# Designing a minibinder against an Arm DNA-binding domain-containing protein

The target is an Arm DNA-binding domain-containing protein from Steroidobacter sp.

Target sequence: MPLTNIQVEKAKPRDKHWKLFDEKGLYLLVSKDGHKWWRLKYRFGGRSDGKPGKAEKVLALGVFPEVSLKRAREKRDEARRLLADHIDPST

Starting minibinder: QSLEEVVQNLLEAALEKGEIDPAWVRRELERARGRYSEEEILRIVDYYYDKYKERFKKKGNREILQRILQIVFNFFLGQ

Modelled complex:
């Protein structure tokens, strides 16, 4: 279920960091200090441990409110276009 | 050398220069290479964001602070 701006604005810190999920790998990480970090979880490349399958990676996209929900979604979509072209968006 | 020391030195240099070189940032982060949990990286990034945000804002360089901390995240957690 996609996030709303109100959910992002009203998210409060907890005893441990916690996550609010949008769609297509985008989530907001709410830190114990109350900072709200946009992240994209994605898969790319080989695993560093040598096991089969792609590595799971996380891309930092910025901090709310300086990066709005709308802008974070735009950055996610840009990264996903690079992934579709087999380009790691973290490079 | 601790990750905290490396990150602080990066941020002080960035305040001085008013710019960053991502390749140089990554080379400096090699000085603190090690295994860190997501929680450890988040704690460091949270702390230095809070500590430096007003100084970077005052210089008109907020994006530089965010970019350095994004590189820190991606360097250690983007395996």
């Amino acid at each position: 279920m996609p996030l709303t701006n109100i959910q992002v604005e009203k998210a409060k810190p907890r005893d441990k960091h916690w996550k609010l999920f949008d769609e297509k790998g985008l989530y907001l990480l709410v830190s114990k200090d109350g900072h709200k970090w946009w992240r994209l979880k994605y898969r790319f490349g080989g695993r560093s441990d040598g096991k089969p399958g792609k590595a799971e990676k996380v891309l930092a996209l910025g901090v709310f409110p300086e990066v709005s929900l709308k802008r974070a979604r735009e950055k996610r979509d840009e990264a996903r276009r690079l992934l579709a072209d087999h380009i790691d968006p973290s490079t | 050398q601790s990750l905290e020391e490396v990150v602080q030195n990066l941020l002080e240099a960035a305040l001085e220069k008013g710019e960053i070189d991502p390749a140089w940032v990554r080379r400096e982060l090699e000085r603190a290479r090690g295994r860190y949990s997501e929680e450890e990286i988040l704690r460091i990034v949270d702390y230095y964001y809070d500590k430096y945000k007003e100084r970077f804002k005052k210089k008109g360089n907020r994006e530089i602070l965010q970019r350095i901390l994004q590189i820190v995240f991606n360097f250690f957690l983007g395996q």

All structures and binding outcomes here are computed, and none has been tested by experiment.

## Y49E + D50K

This variant is predicted to bind far worse than the starting design. In binder helix 3, Y49 rests against target H35, W37 and V63, while D50 hydrogen-bonds to H35. The variant has no reliable modeled placement. Trading an aromatic ring for a charge on this largely nonpolar patch is a plausible cause, though D50K may contribute.

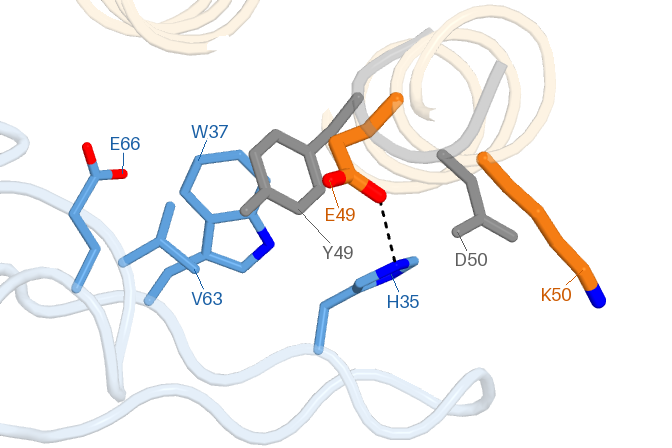
Y49E + D50K near target H35, W37, V63 and E66, with old side chains gray, new ones orange and target residues blue. These views use one predicted model apiece and draw its polar contacts as dashes; the text counts only contacts that most of the models share.

## W24E + D50G

With W24E + D50G, the predicted hold on the target tightens greatly. Position 24, in helix 2, makes no lasting target contact either way, and G50 gives up the hydrogen bond to target H35. Elsewhere, binder Q66 loses its bond to target E66, but L69 meets target W37, and Q70 and N74 gain contacts with target A60. Helix 4 may sit better, though neither mutation can be credited alone. Both carry forward.

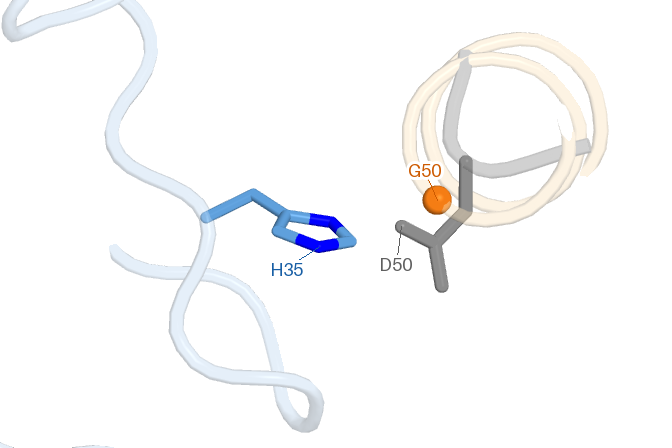
D50G beside target H35.

## V45L + Q66K

Swapped into the best design so far, V45L + Q66K severely impairs predicted binding. Binder V45 lies against target W37, and binder Q66, in helix 4, against target E66. Lysine might seem to suit that acidic neighbor, yet no dependable complex emerges. The larger leucine may crowd W37, but the two effects cannot be separated.

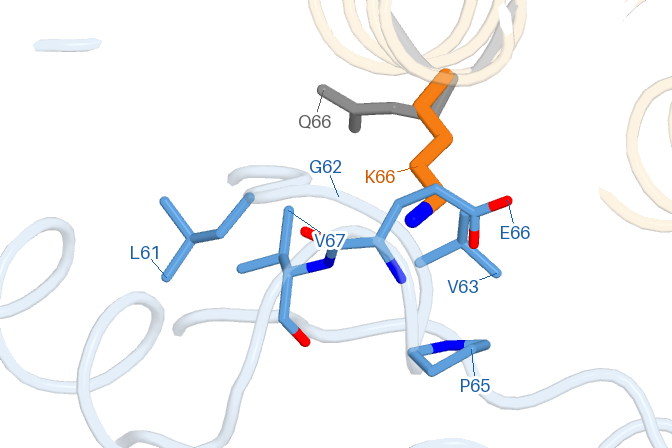
Q66K laid onto the earlier design's pose, near target G62, V63 and E66.

## K53R + G78N

Adding K53R + G78N should make binding tighter. Binder position 53 only grazes target H35 with either side chain. In the terminal loop, G78 offers a backbone hydrogen bond to target K57, whereas N78 lies against K57 and bonds to the backbone of target V58. The added amide is the likelier explanation, although it is not tested alone. Both mutations are kept.

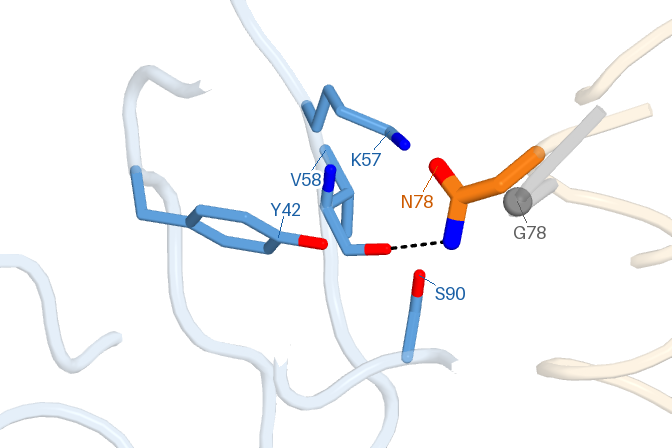
G78N near target Y42, K57, V58 and S90.

## E38Q + D46L

This pair in helix 3 strongly disfavors modeled binding. Binder E38 forms a salt bridge with target R39, and D46 hydrogen-bonds to target S31, H35 and W37. Glutamine removes the charge, leucine has no polar side-chain atoms, and the variant finds no convincing position. Those polar contacts seem to outweigh any repulsion between D46 and target D33.

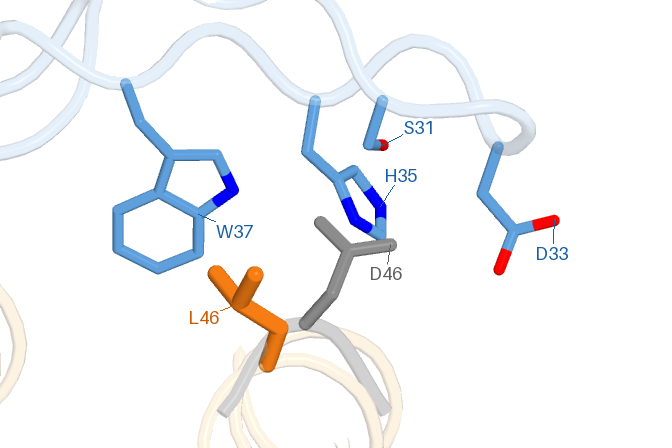
D46L laid onto the earlier design's pose, near target S31, D33, H35 and W37.

## E38Q + F73R

For this variant, predicted binding strength shrinks sharply. Binder Q38 loses the salt bridge to target R39. In helix 4, R73 still reaches target W37 and A60, as phenylalanine does, but brings a positive charge close to R39. Replacing attraction with repulsion around that arginine probably explains the loss.

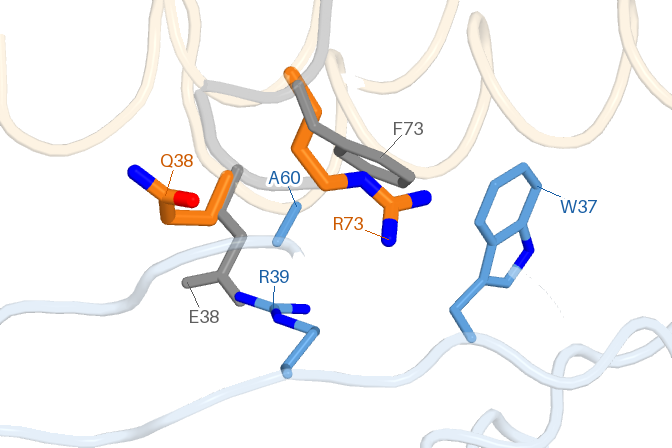
F73R + E38Q near target W37, R39 and A60.

## L42I + Q70Y

This variant is expected to be a much poorer binder than the best design so far. Binder I42 keeps leucine's contacts with target H17 and L29. Y70 extends to target G62, moving its hydrogen bond from the backbone of A60 to that of G62. Meanwhile, binder D46 loses a backbone bond to target H35, and N74 stops resting on A60. Either new shape might disturb the fit, but the contacts do not clearly explain so large a drop.

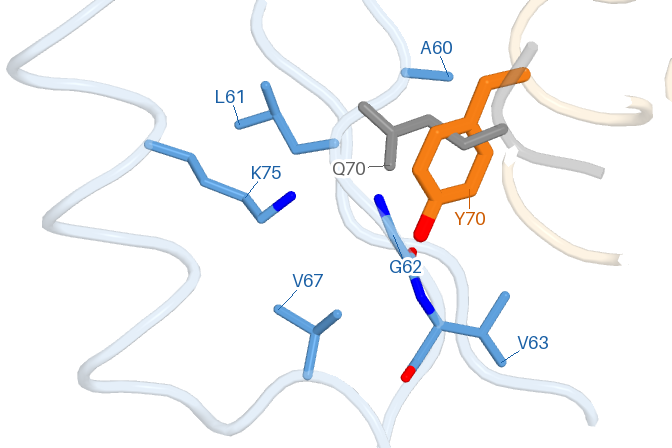
Q70Y near target A60, L61 and G62.

## R53Y + F73I

With R53Y + F73I, the modeled grip loosens considerably. Binder Y53 gains a hydrogen bond to target E66, while binder Y49 loses its own, suggesting competition. I73 still touches target W37 and A60, though a branched side chain may cover them less well than a flat ring. A new hydrogen bond need not be a net gain.

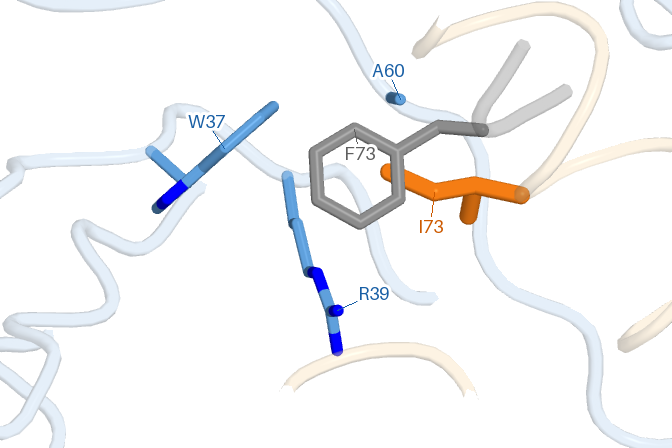
F73I near target W37, R39 and A60.

## Y49S + F73I

These mutations badly impair predicted binding, leaving the binder's placement uncertain. Binder Y49 spans target H35, W37 and V63 and hydrogen-bonds to E66. Serine keeps a hydroxyl but lacks that reach and surface. With F73I also present, both binder rings against W37 disappear, which likely compounds the cost.

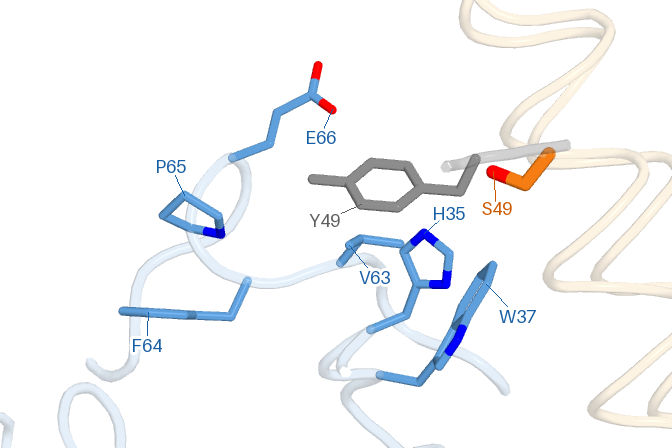
Y49S near target H35, W37, V63 and E66.

## E38D + Q70E

Adding E38D + Q70E should strengthen binding. The shorter binder D38 preserves the salt bridge to target R39. E70 gives up glutamine's contacts with target A60, stays against L61 and forms a salt bridge with K75. Binder Q66 also gains contact with target G62 and V63. The new charge pair is a reasonable explanation, though it is not isolated. Both mutations join the best design so far.

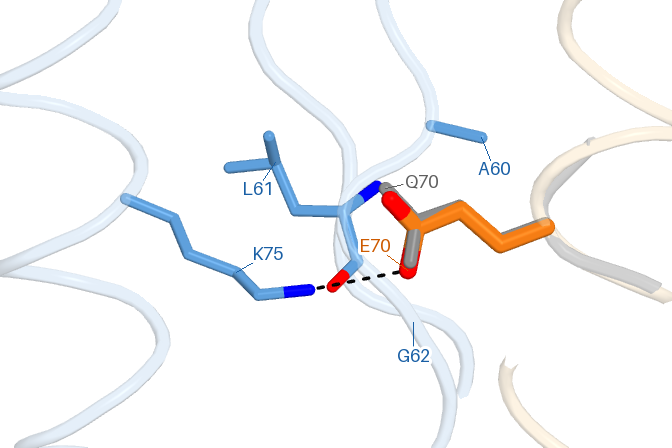
Q70E near target A60, L61, G62 and K75.

## D46S + F73L

This combination disfavors binding in the prediction. Binder S46 retains a hydrogen bond to target W37 and a backbone bond with H35, but loses aspartate's side-chain bonds to S31 and H35. L73 maintains contact with target W37 and A60, so the thinner network at position 46 is the more evident loss.

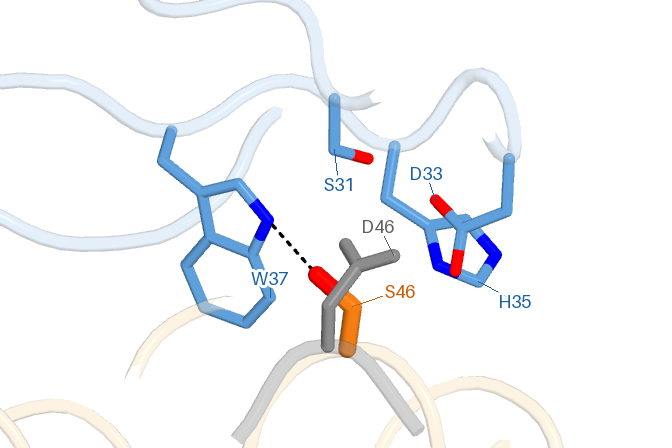
D46S near target S31, D33, H35 and W37.

## D38Q + E70A

For this variant, computed binding strength falls. Binder Q38 only brushes target R39, while A70 loses target L61 and K75 and hardly reaches A60 and G62. Both salt bridges vanish together, which supports the value of these acids without showing which matters more.

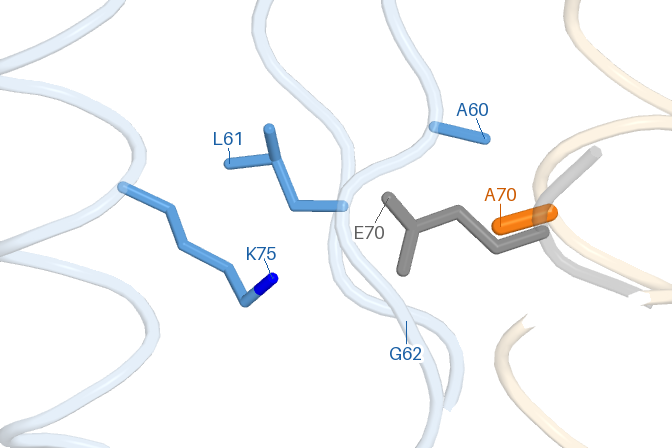
E70A near target A60, L61, G62 and K75.

## E70D + F73Y

This variant is predicted to bind far worse than the best design so far, with no trustworthy arrangement on the target. At binder position 70, the shorter aspartate may struggle to reach target K75. At 73, tyrosine adds a hydroxyl that may fit poorly near target W37 and A60. Either conservative-looking mutation could be responsible.

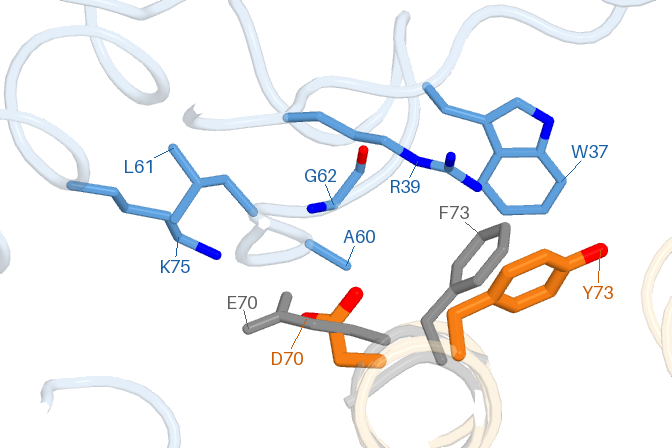
E70D + F73Y near target W37, A60, L61 and K75.

## V45Y + Y49H

With V45Y + Y49H, the expected hold weakens drastically. Binder Y45 meets target H35 instead of W37, and H49 keeps none of tyrosine's contacts. Binder D46 also loses its bonds to target S31 and W37. A bulky residue at 45 may push helix 3 out of place, and it does not make up for the missing Y49.

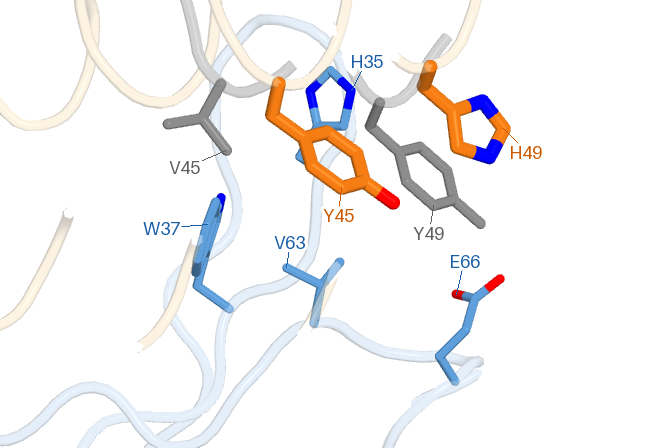
Y49H + V45Y near target H35, W37, V63 and E66, with the old binder laid onto the new pose.

## Q66G + F73L

These mutations leave predicted binding about the same. Binder Q66 touches target G62, V63, E66 and V67, whereas glycine only skims V63. L73 keeps target W37 and A60, and binder E70 picks up G62. Unless the effects cancel, Q66 is dispensable and leucine is acceptable at 73, which points to D46S as the earlier liability in D46S + F73L. Neither mutation is carried forward.

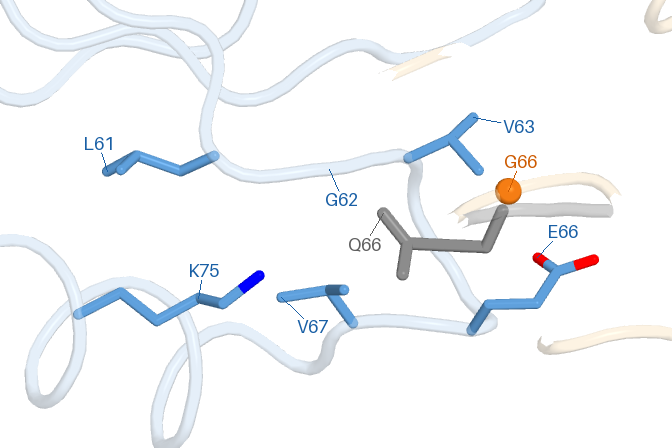
Q66G near target G62, V63, E66 and V67.

## D46S + R53K

Adding D46S + R53K should make binding much weaker. Binder S46 keeps only the hydrogen bond to target W37, and binder L69 loses contact with that ring. K53, like arginine, scarcely reaches target H35. The contacts again implicate position 46, though an indirect effect of R53K remains possible.

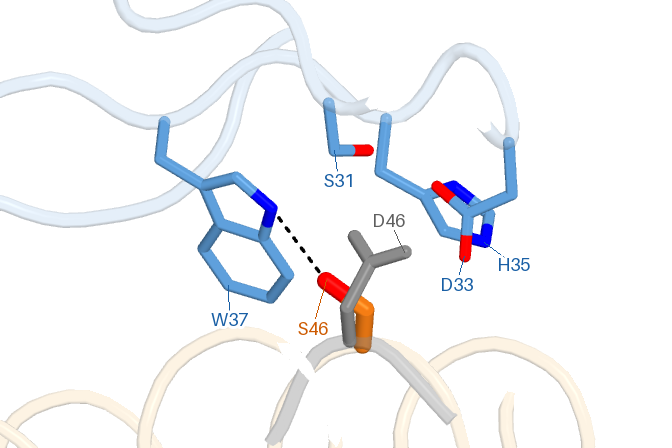
D46S beside target S31, D33, H35 and W37.

## A14I + D46S

This pair heavily disfavors modeled binding, and the complex cannot be placed reliably. Binder A14, in helix 1, has no persistent target contact, so isoleucine there might act through the binder's own fold. Serine at 46 again removes the carboxylate. Every variant replacing D46 fares worse, whatever accompanies it.

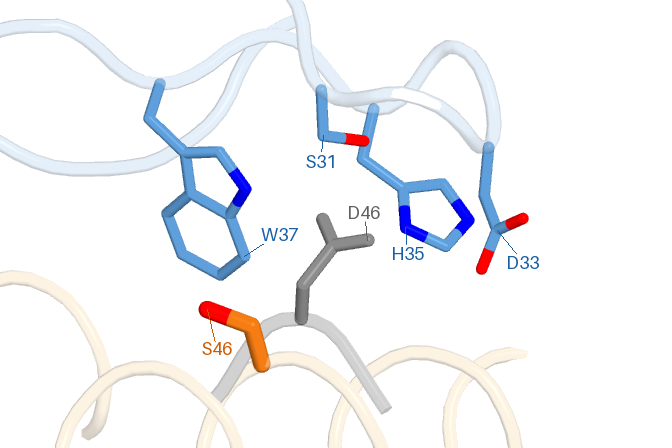
D46S laid onto the earlier design's pose, near target S31, D33, H35 and W37.

## E39Y + N78M

For this variant, predicted binding strength drops steeply. Binder E39 hydrogen-bonds to target H17, and N78 to the backbone of target V58. Tyrosine changes the size and charge at one site, while methionine removes the amide at the other. Both bonds are plausibly lost, but without a credible modeled complex the cause stays unresolved.

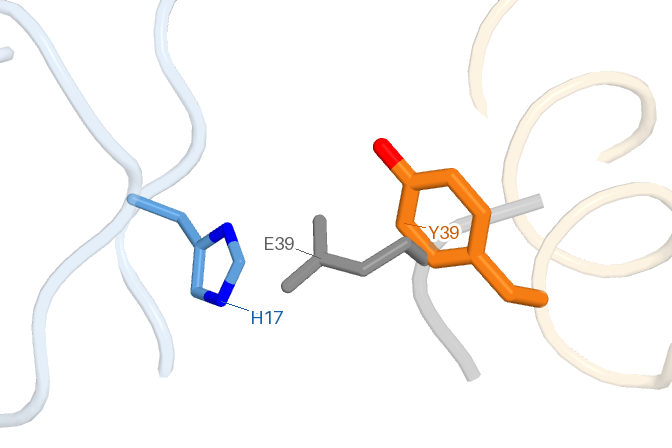
E39Y laid onto the earlier design's pose, near target H17.

## What this target wants from a binder

The best design overall carries W24E + E38D + D50G + K53R + Q70E + G78N and is predicted to bind far better than the start.

Final sequence: QSLEEVVQNLLEAALEKGEIDPAEVRRELERARGRYSDEEILRIVDYYYGKYRERFKKKGNREILQRILEIVFNFFLNQ

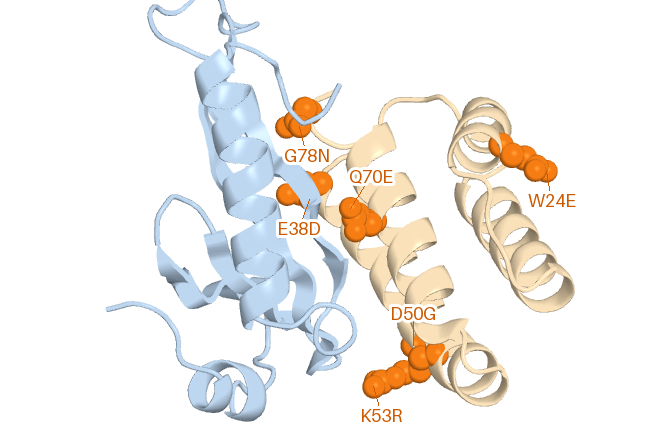
The final complex, with the target pale blue, the binder pale orange and side chains that differ from the start as orange spheres.

Because mutations come in pairs, the preferences at single positions are inferences. The predictions favor nonpolar cover for target W37 from binder helices 3 and 4: a compact valine at 45, tyrosine at 49, leucine at 69, and phenylalanine or perhaps leucine at 73. Binder L42 extends this cover to target H17 and L29. Beside it, aspartate at 46 is the best-supported polar choice, bonding to target S31, H35 and W37.

Around that center, the predictions favor acids at binder 38 and 70, facing target R39 and K75. Aspartate or glutamate serves at 38, while glutamate has the best support at 70. Binder E39 bonds to target H17, and asparagines at 74 and 78 engage the target backbone at A60 and V58. Positions 50 and 66 appear to tolerate glycine.

The predictions argue against replacing D46 or Y49, enlarging V45, removing the acids that pair with the target's basic residues, or bringing positive charge near target R39.